Mutating a nanobody against an LSM domain-containing protein

The target was an LSM domain-containing protein from Methanobrevibacter: MENREFEVNEQFLAFKGKKVLVGLRNDVEVIGTLIAIDNYLNSIIEEQDGKIQSLKGGEVNYIVLEED

The starting nanobody, numbered sequentially along its chain, was: DVQLVESGGGLVQAGGSLRVSCAASGRTSSIKQMGWFRQAPGKEREFVAAINWSGDSTYYADSVKGRFTISRDSAKNTVYLQMNSLKPEDTAVYYCAATSRIVLFFHPGGGRIAYWGQGTQVTVSS

A model of the two together, with the target as the first chain:
């Protein structure tokens, strides 16, 4: 039972509501506010225009803070 | 380019302590976070600890909380991992990582977002 995503779960609390950049396996990047995320990296991103994106954790390569 | 060099690995008895270091050189002004991952034989590389370069925020894997402490020396562009109360399951190659972003998550195999060191072996015997 080895789930690396599960080990970083508590850190997610510090980043909810912050602007993030999510890199997907197909080299697409999504930028927006991290609304929700679970232990499997399924996430809800609100883009700047208000568009809501649901991302599957299996498609996520990385999530980074998008700060000034 | 950023180069990372780990040192301080070795053999230690269970219950003992060890400190590993990682020195960064090259284009270090872009570094925003540094941290440690480890890889045991037959397992995937896993997150251990990270520290934000501009602040004092630290992050730890649950399996090492309370036993390991990450710290840094900003004057030397160096991070340290103090490992106390070591267990045989801590045996692994410990890799230093540096990023130009504050990382919430990344797959280590996607090395595109991190610079990596060569690793240093830590072996904990019973």
């Amino acid at each position: 039972m080895e789930n690396r995503e599960f080990e970083v779960n508590e850190q997610f609390l510090a980043f909810k509501g912050k602007k993030v950049l999510v890199g997907l396996r197909n080299d697409v990047e999504v930028i927006g506010t991290l609304i929700a995320i679970d232990n499997y990296l399924n996430s809800i991103i609100e883009e700047q225009d208000g568009k809501i994106q649901s991302l599957k954790g299996g498609e996520v390569n990385y999530i980074v803070l998008e700060e000034d | 380019d950023v180069q990372l060099v780990e040192s301080g690995g070795g053999l230690v008895q269970a219950g003992g302590s060890l400190r590993v270091s990682c020195a960064a050189s090259g284009r270090t002004s872009s570094i925003k976070q540094m941290g440690w991952f480890r890889q045991a034989p037959g397992k995937e590389r896993e997150f251990v600890a990270a520290i934000n370069w501009s602040g004092d925020s630290t992050y730890y894997a649950d399996s090492v909380k309370g036993r390991f402490t990450i710290s840094r020396d900003s004057a030397k562009n160096t991070v340290y991992l103090q490992m106390n109360s070591l267990k045989p399951e801590d045996t692994a190659v410990y890799y230093c990582a540096a990023t130009s972003r504050i990382v919430l998550f990344f797959h280590p195999g996607g090395g595109r977002i991190a610079y990596w060191g060569q690793g240093t072996q830590v072996t904990v015997s019973s």

Nothing was measured in a lab, so every structure and outcome here is a computed prediction.

The first variant carried I102P, in the nanobody's CDR3 loop, and computed binding went down. Ile102 had rested against the target's Phe15 and Leu65. Proline kept the contact and backbone hydrogen bond with Leu65 but no longer reached Phe15, which suggests that covering this aromatic ring mattered. The starting design remained the running best.

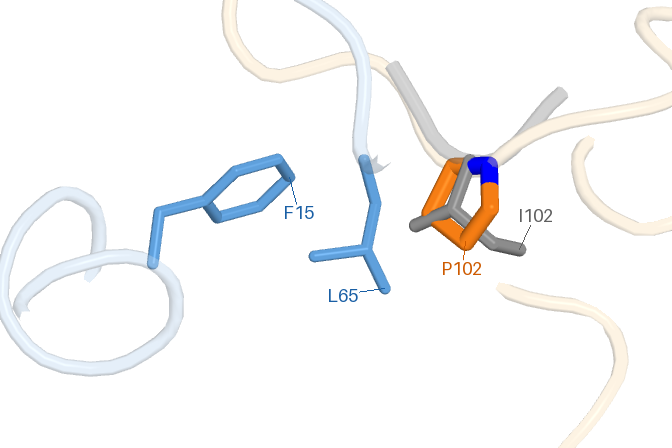
I102P is shown beside target Phe15 and Leu65, with the old side chain gray, the new one orange and the target's residues blue. Dashes in these pictures mark polar contacts in a single prediction; some don't hold up in repeat predictions, and the text doesn't count them.

R101L, one position earlier, came out behind in the prediction. Arg101 had lain against the target's Val64 and formed a salt bridge with Glu66. Leucine preserved only the nonpolar contact, and the binder shifted. The lost charge pair was the likely cost.

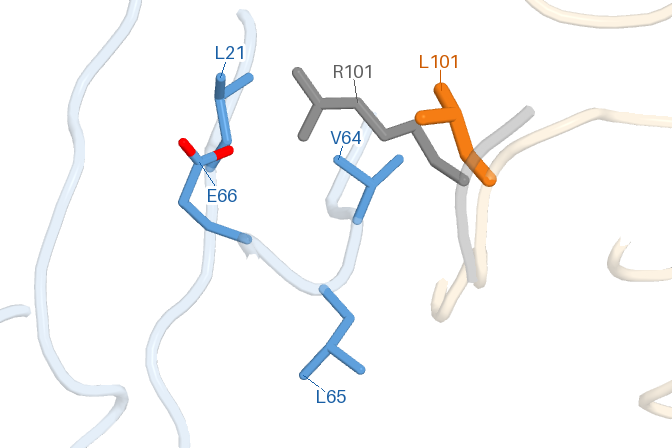
R101L is shown near target Val64, Leu65 and Glu66.

With F106K, also in CDR3, computed binding went up, giving a new running best. Phe106 had leaned on the target's Tyr62, whereas lysine met Leu41 and hydrogen bonded to the backbone of Gly57, while its own backbone paired with Asn61. A long chain with a polar tip apparently suited this spot. The binder also repositioned, so its Glu44, Asn52 and Tyr59 gained contacts with target Arg25, Gln11 and Phe12, respectively, while its Leu104 and Phe105 gave up some packing.

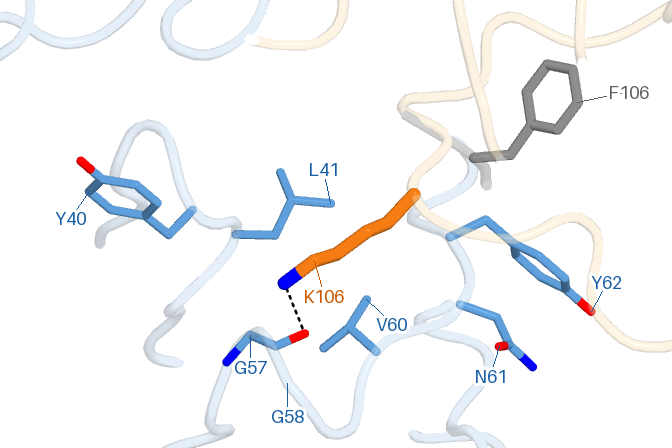
F106K is shown among target Leu41, Gly57, Asn61 and Tyr62.

The neighboring mutation F105W was expected to help and was carried forward. In the shifted pose, the binder's Phe105 sat against target Tyr62, and tryptophan kept that partner. Its larger ring may have covered the tyrosine better, though no new contact explained the gain.

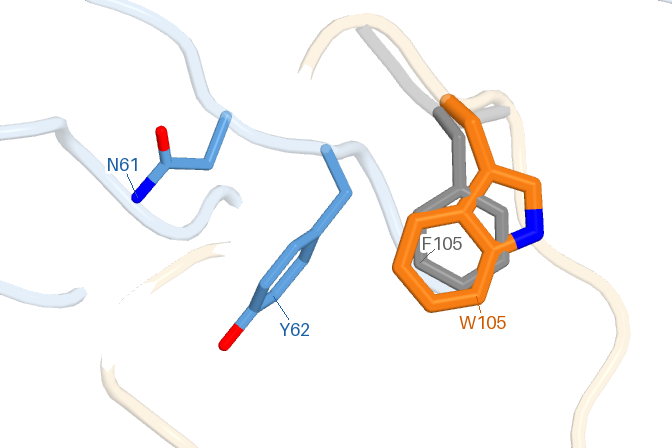
F105W is shown beside target Asn61 and Tyr62.

L104I/H107R came out ahead in the prediction and became the running best. At binder position 104, isoleucine stayed on the target's helix residues Phe12 and Phe15 and traded Gln11 for Leu41. Arg107 added hydrogen bonds to target Asn61 and the backbone of Gly58 and Val60, but replaced histidine's hydrogen bond to Arg25 with a close approach of like charges. The new bonds may have outweighed that repulsion, although neither mutation was tested alone.

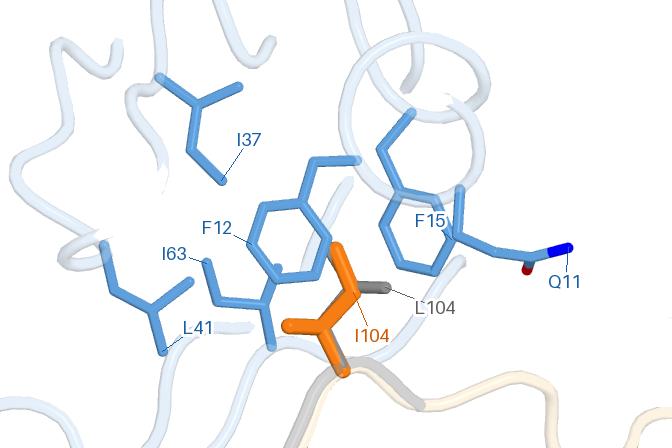
L104I is shown among target Gln11, Phe12, Phe15 and Leu41.

V103I/R107I sent computed binding sharply down. Ile103 touched the target's Val64 just as valine had. Ile107 kept the backbone pairing with target Asn61 but lost all of arginine's side-chain contacts. Since isoleucine has no side-chain hydrogen bond donor, position 107 was the likelier cause, though the extra bulk at 103 could have contributed.

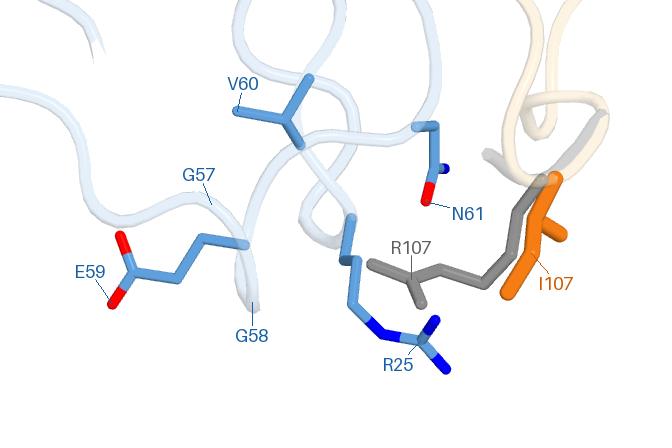
R107I is shown near target Arg25, Gly58, Val60 and Asn61.

K32Q/I102L/G109F finished far behind in the prediction. In CDR1, neutral glutamine gave up the salt bridge from Lys32 to target Glu67, and the bridge from binder Glu44 to target Arg25 also disappeared. Leu102 preserved isoleucine's contacts, while Phe109 settled against target Tyr62. Lost charge pairs or the replacement of a flexible glycine could each have been responsible.

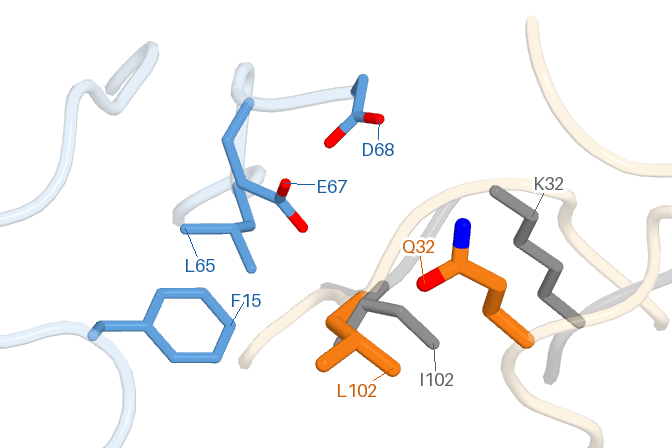
I102L and K32Q are shown with target Phe15, Leu65 and Glu67.

I102W/I104K/R107Y was expected to hurt greatly. The binder could no longer be placed reliably, so its new contacts were unknown. The mutations enlarged the residue beside target Phe15 and Leu65, put a charge where Ile104 had met nonpolar side chains, and removed the hydrogen-bonding tip of Arg107. Any of these might have disrupted the fit.

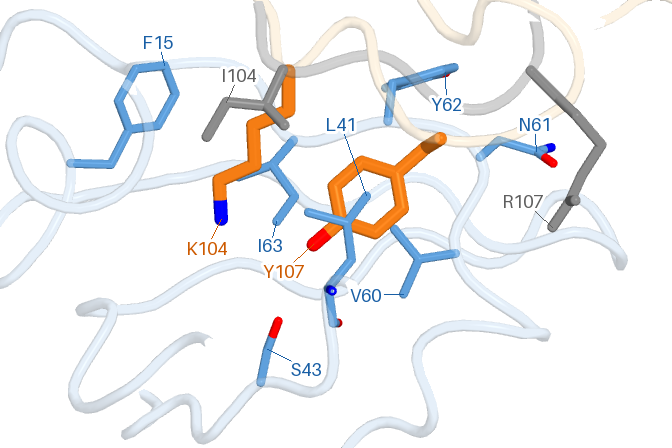
R107Y and I104K are laid onto the earlier design's pose, near target Phe15, Leu41 and Asn61.

Computed binding also fell steeply with R101S/V103K, which yielded no dependable pose. Both original residues had touched the target's Val64. Serine could not replace the salt bridge to target Glu66, and lysine brought a charge to a nonpolar contact, so both mutations were plausible causes.

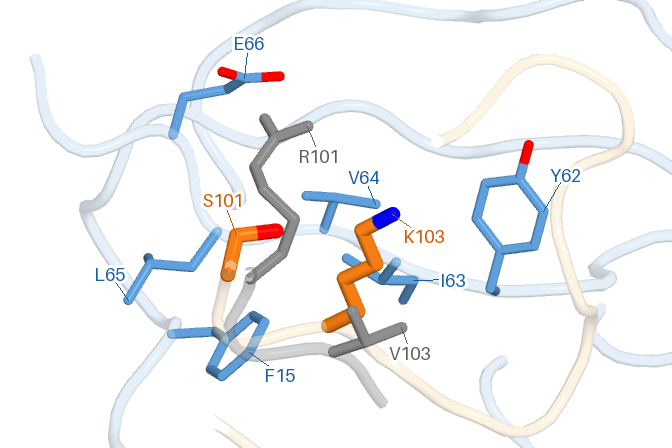
V103K and R101S are laid onto the earlier design's pose, near target Val64 and Glu66.

I104P/K106N came out far behind in the prediction, with the binder's placement uncertain. Ile104 had paired its backbone with that of target Ile63, and proline, lacking an amide hydrogen, is poorly suited to such strand pairing. Asparagine was probably also too short to span target Leu41 and Gly57 as lysine had. The two effects could not be separated.

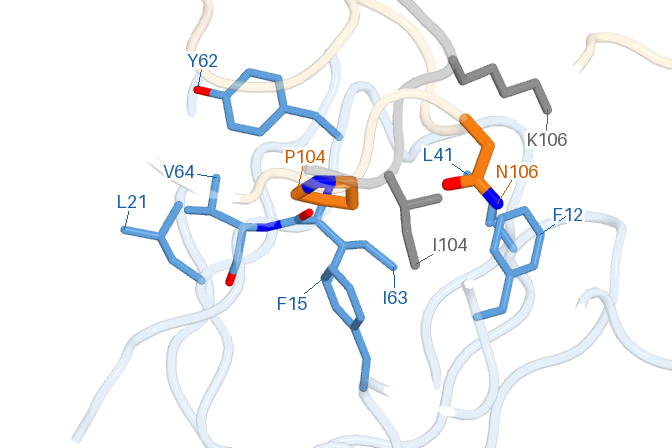
I104P and K106N are laid onto the earlier design's pose, near target Phe12, Leu41 and Ile63.

With N52E/R101G/R107K, computed binding went down a long way. In CDR2, Glu52 only grazed the target's Gln11, to which asparagine had hydrogen bonded. Gly101 had no side chain to offer target Val64 or Glu66, and Lys107 lost arginine's side-chain hydrogen bonds. Packing at binder Ile102 and Trp105 suffered too, suggesting a widespread loosening.

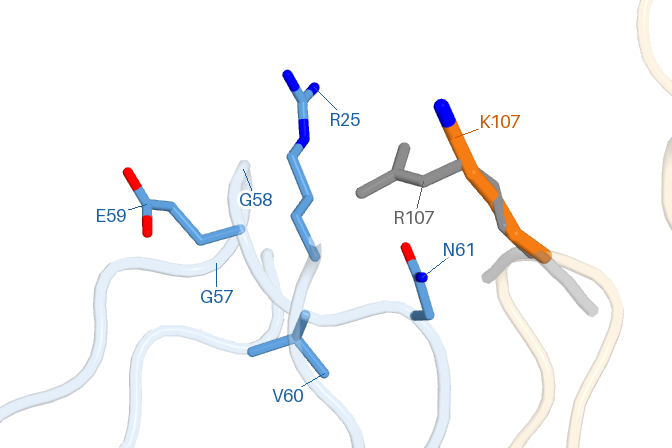
R107K is shown near target Arg25, Gly58, Val60 and Asn61.

R107K/G110R was expected to hurt. Arg110 made a salt bridge with target Asp27, which glycine had scarcely reached. Lys107 stayed against target Asn61 but dropped the side-chain hydrogen bonds to it and to Gly58 and Val60. This hinted that arginine's branched, donor-rich tip mattered beyond its charge, although losing Gly110 may have carried its own cost.

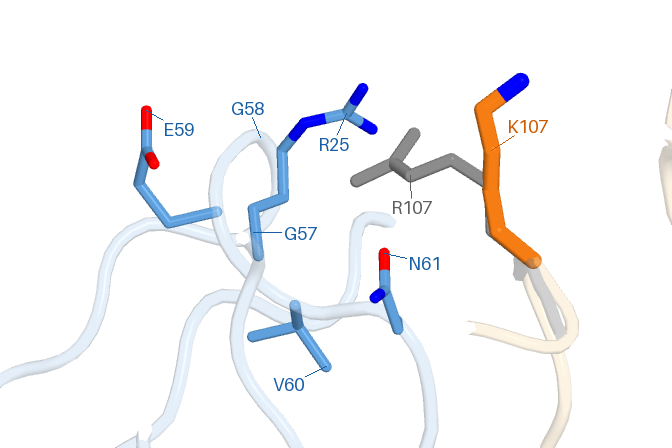
R107K is shown beside target Arg25 and the stretch from Gly57 to Asn61.

R101K/I102E/I113Q raised computed binding, and all three mutations entered the running best. Lys101 kept the salt bridge to target Glu66 and now lay against that residue as well as Val64. Glu102 still touched target Phe15 and Leu65, presumably through its nonpolar stem, and Gln113 reached Val64 in addition to Tyr62. Elsewhere, binder Arg112 gained a salt bridge with target Glu29, Ile104 traded target Leu41 for Gln11, and Tyr59 left target Phe12. No single mutation could be credited.

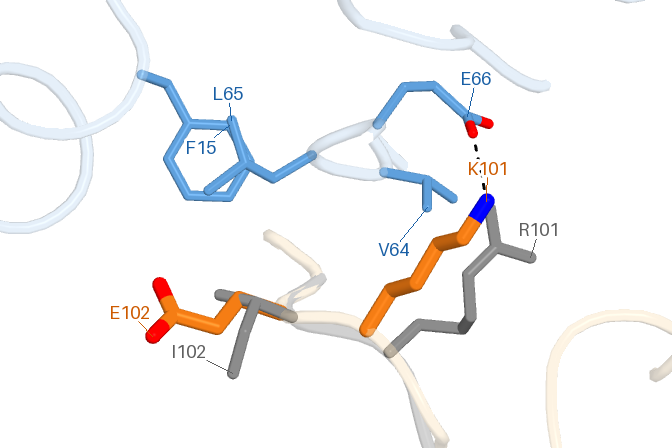
I102E and R101K are shown with target Phe15, Val64, Leu65 and Glu66.

Y59N, in CDR2, fell far behind in the prediction. Tyrosine had rested on the target's Gln11, whereas asparagine hydrogen bonded to Asn9 and touched Phe12. Other contacts appeared too, but binder Trp105 and Gln113 both came off target Tyr62, and Arg107 lost its bond to target Gly58. The ring at 59 may have helped hold the binder at an angle that seated CDR3.

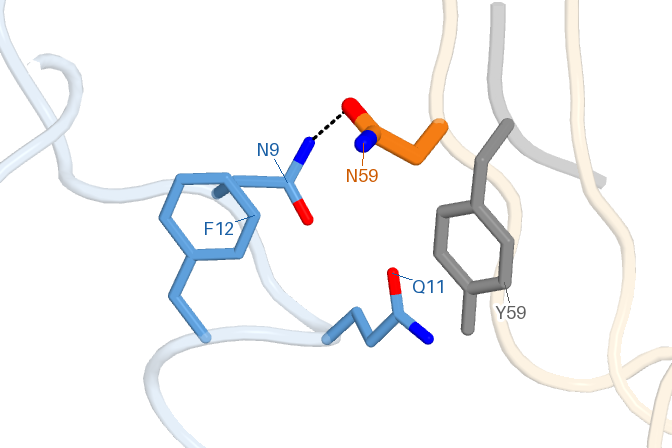
Y59N is shown with target Asn9, Gln11 and Phe12.

K101R/G109P/Q113V was expected to hurt badly. Arg101 retained the salt bridge with target Glu66 but lay less closely against it. Val113 lost glutamine's contacts with target Tyr62 and Val64, and Pro109 made no lasting contact. Because arginine had served at 101 in earlier running bests, the stiffened loop or the shorter residue at 113 seemed the likelier cause.

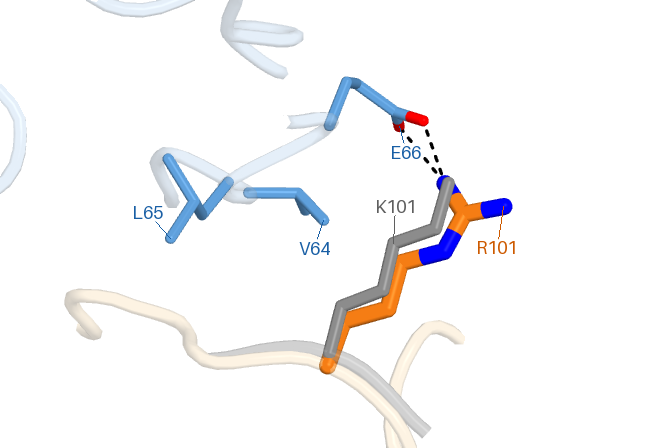
K101R is shown beside target Val64, Leu65 and Glu66.

W105D drove computed binding far down and left no trustworthy pose. Tryptophan had offered a broad aromatic face to the target's Tyr62, which a small, charged aspartate could not supply. Together with the gain from F105W, this pointed to a preference for a large ring here.

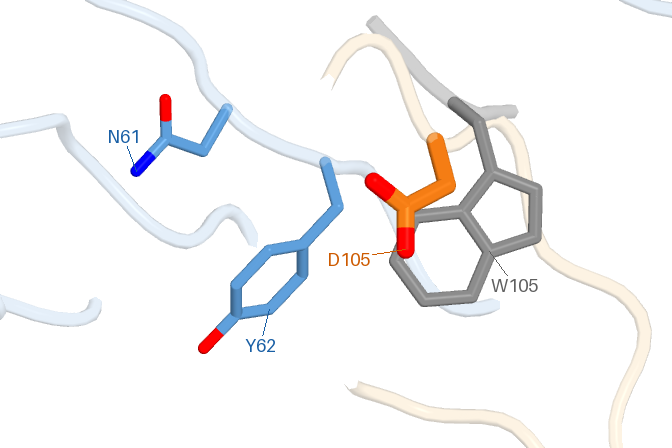
W105D is shown with target Asn61 and Tyr62.

G109F on its own came out far behind in the prediction. Glycine had only brushed the target's Asn61 and Tyr62. Phenylalanine settled against Tyr62, but binder Gln113 lost that same partner, and Val103 and Ile104 lost contacts with target Gln11. The added ring seemed to displace useful interactions, or the loop may have needed glycine's flexibility.

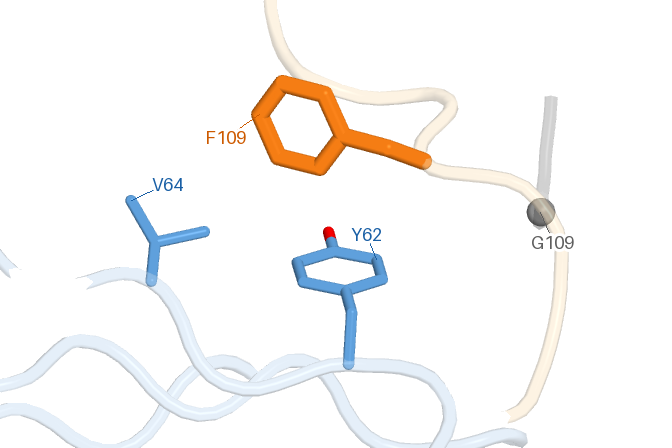
G109F is shown near target Tyr62 and Val64, with the old binder laid onto the new pose.

For I104L/K106F/R107G, computed binding dropped sharply. Phe106 lost lysine's hold on target Leu41 and Gly57, and Gly107 kept only its backbone bond to target Asn61. The binder shifted, bringing Leu104 against target Val64 and Leu65 and moving Trp105 onto target Phe12 and Leu41. Without its two polar anchors the loop may have slid along the strand, though the three mutations were not separated.

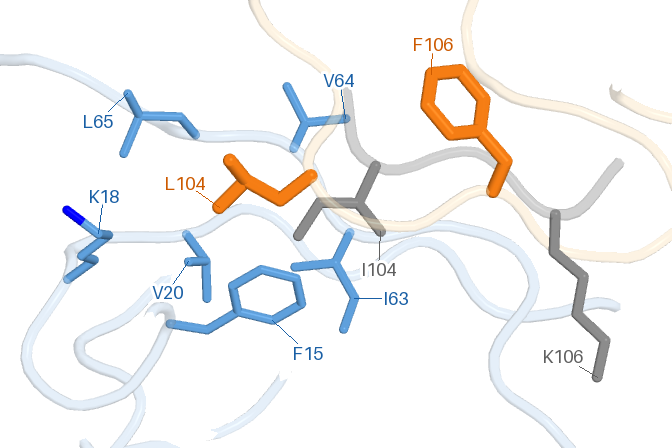
I104L and K106F are shown near target Phe15, Ile63, Val64 and Leu65, with the old binder laid onto the new pose.

The best design overall carried R101K/I102E/L104I/F105W/F106K/H107R/I113Q. It came out far ahead of the start in the prediction, with a confidently modelled interface, and its sequence was: DVQLVESGGGLVQAGGSLRVSCAASGRTSSIKQMGWFRQAPGKEREFVAAINWSGDSTYYADSVKGRFTISRDSAKNTVYLQMNSLKPEDTAVYYCAATSKEVIWKRPGGGRQAYWGQGTQVTVSS

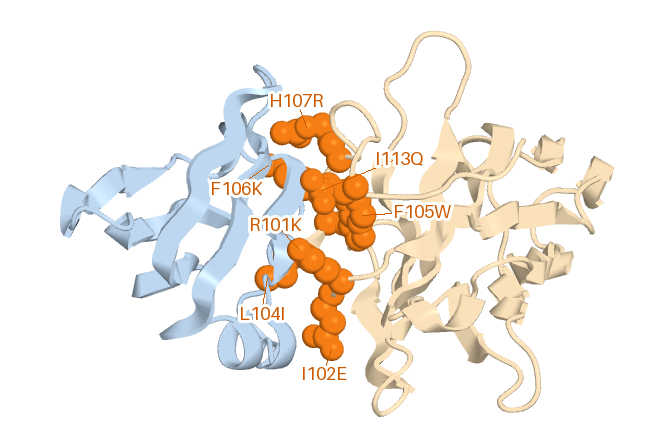
The whole final complex is shown with the target pale blue, the binder pale orange and the side chains that differ from the start as orange spheres.

For this target, the predictions favored a CDR3 that paired its backbone with the strand at Asn61, Ile63 and Leu65 and covered the surrounding surface with side chains. At the center, binder Val103 met target Val64, Ile104 met the helix bearing Phe12 and Phe15, and a large aromatic at 105 met Tyr62. Long hydrogen bond donors followed, with lysine at 106 and arginine at 107 reaching the target's backbone at Gly57, Gly58 and Val60. Single mutations supported Trp105 and Lys106 directly, while the evidence for 103, 104 and 107 came from combinations.

Around that center, the predictions favored a positive residue at binder position 101 for target Glu66, a side chain at 102 able to reach Phe15, and tyrosine at 59 against Gln11. The best design also placed Gln113 on target Tyr62 and Val64, and paired Lys32 and Arg112 with target Glu67 and Glu29. The predictions went against proline in the paired strand, an uncharged residue at 101, aspartate at 105, a bulky replacement for Gly109, and every combination that removed Arg107. New contacts at the edge of the interface were not expected to help when they came with the loss of established ones at target Tyr62 and Gly58.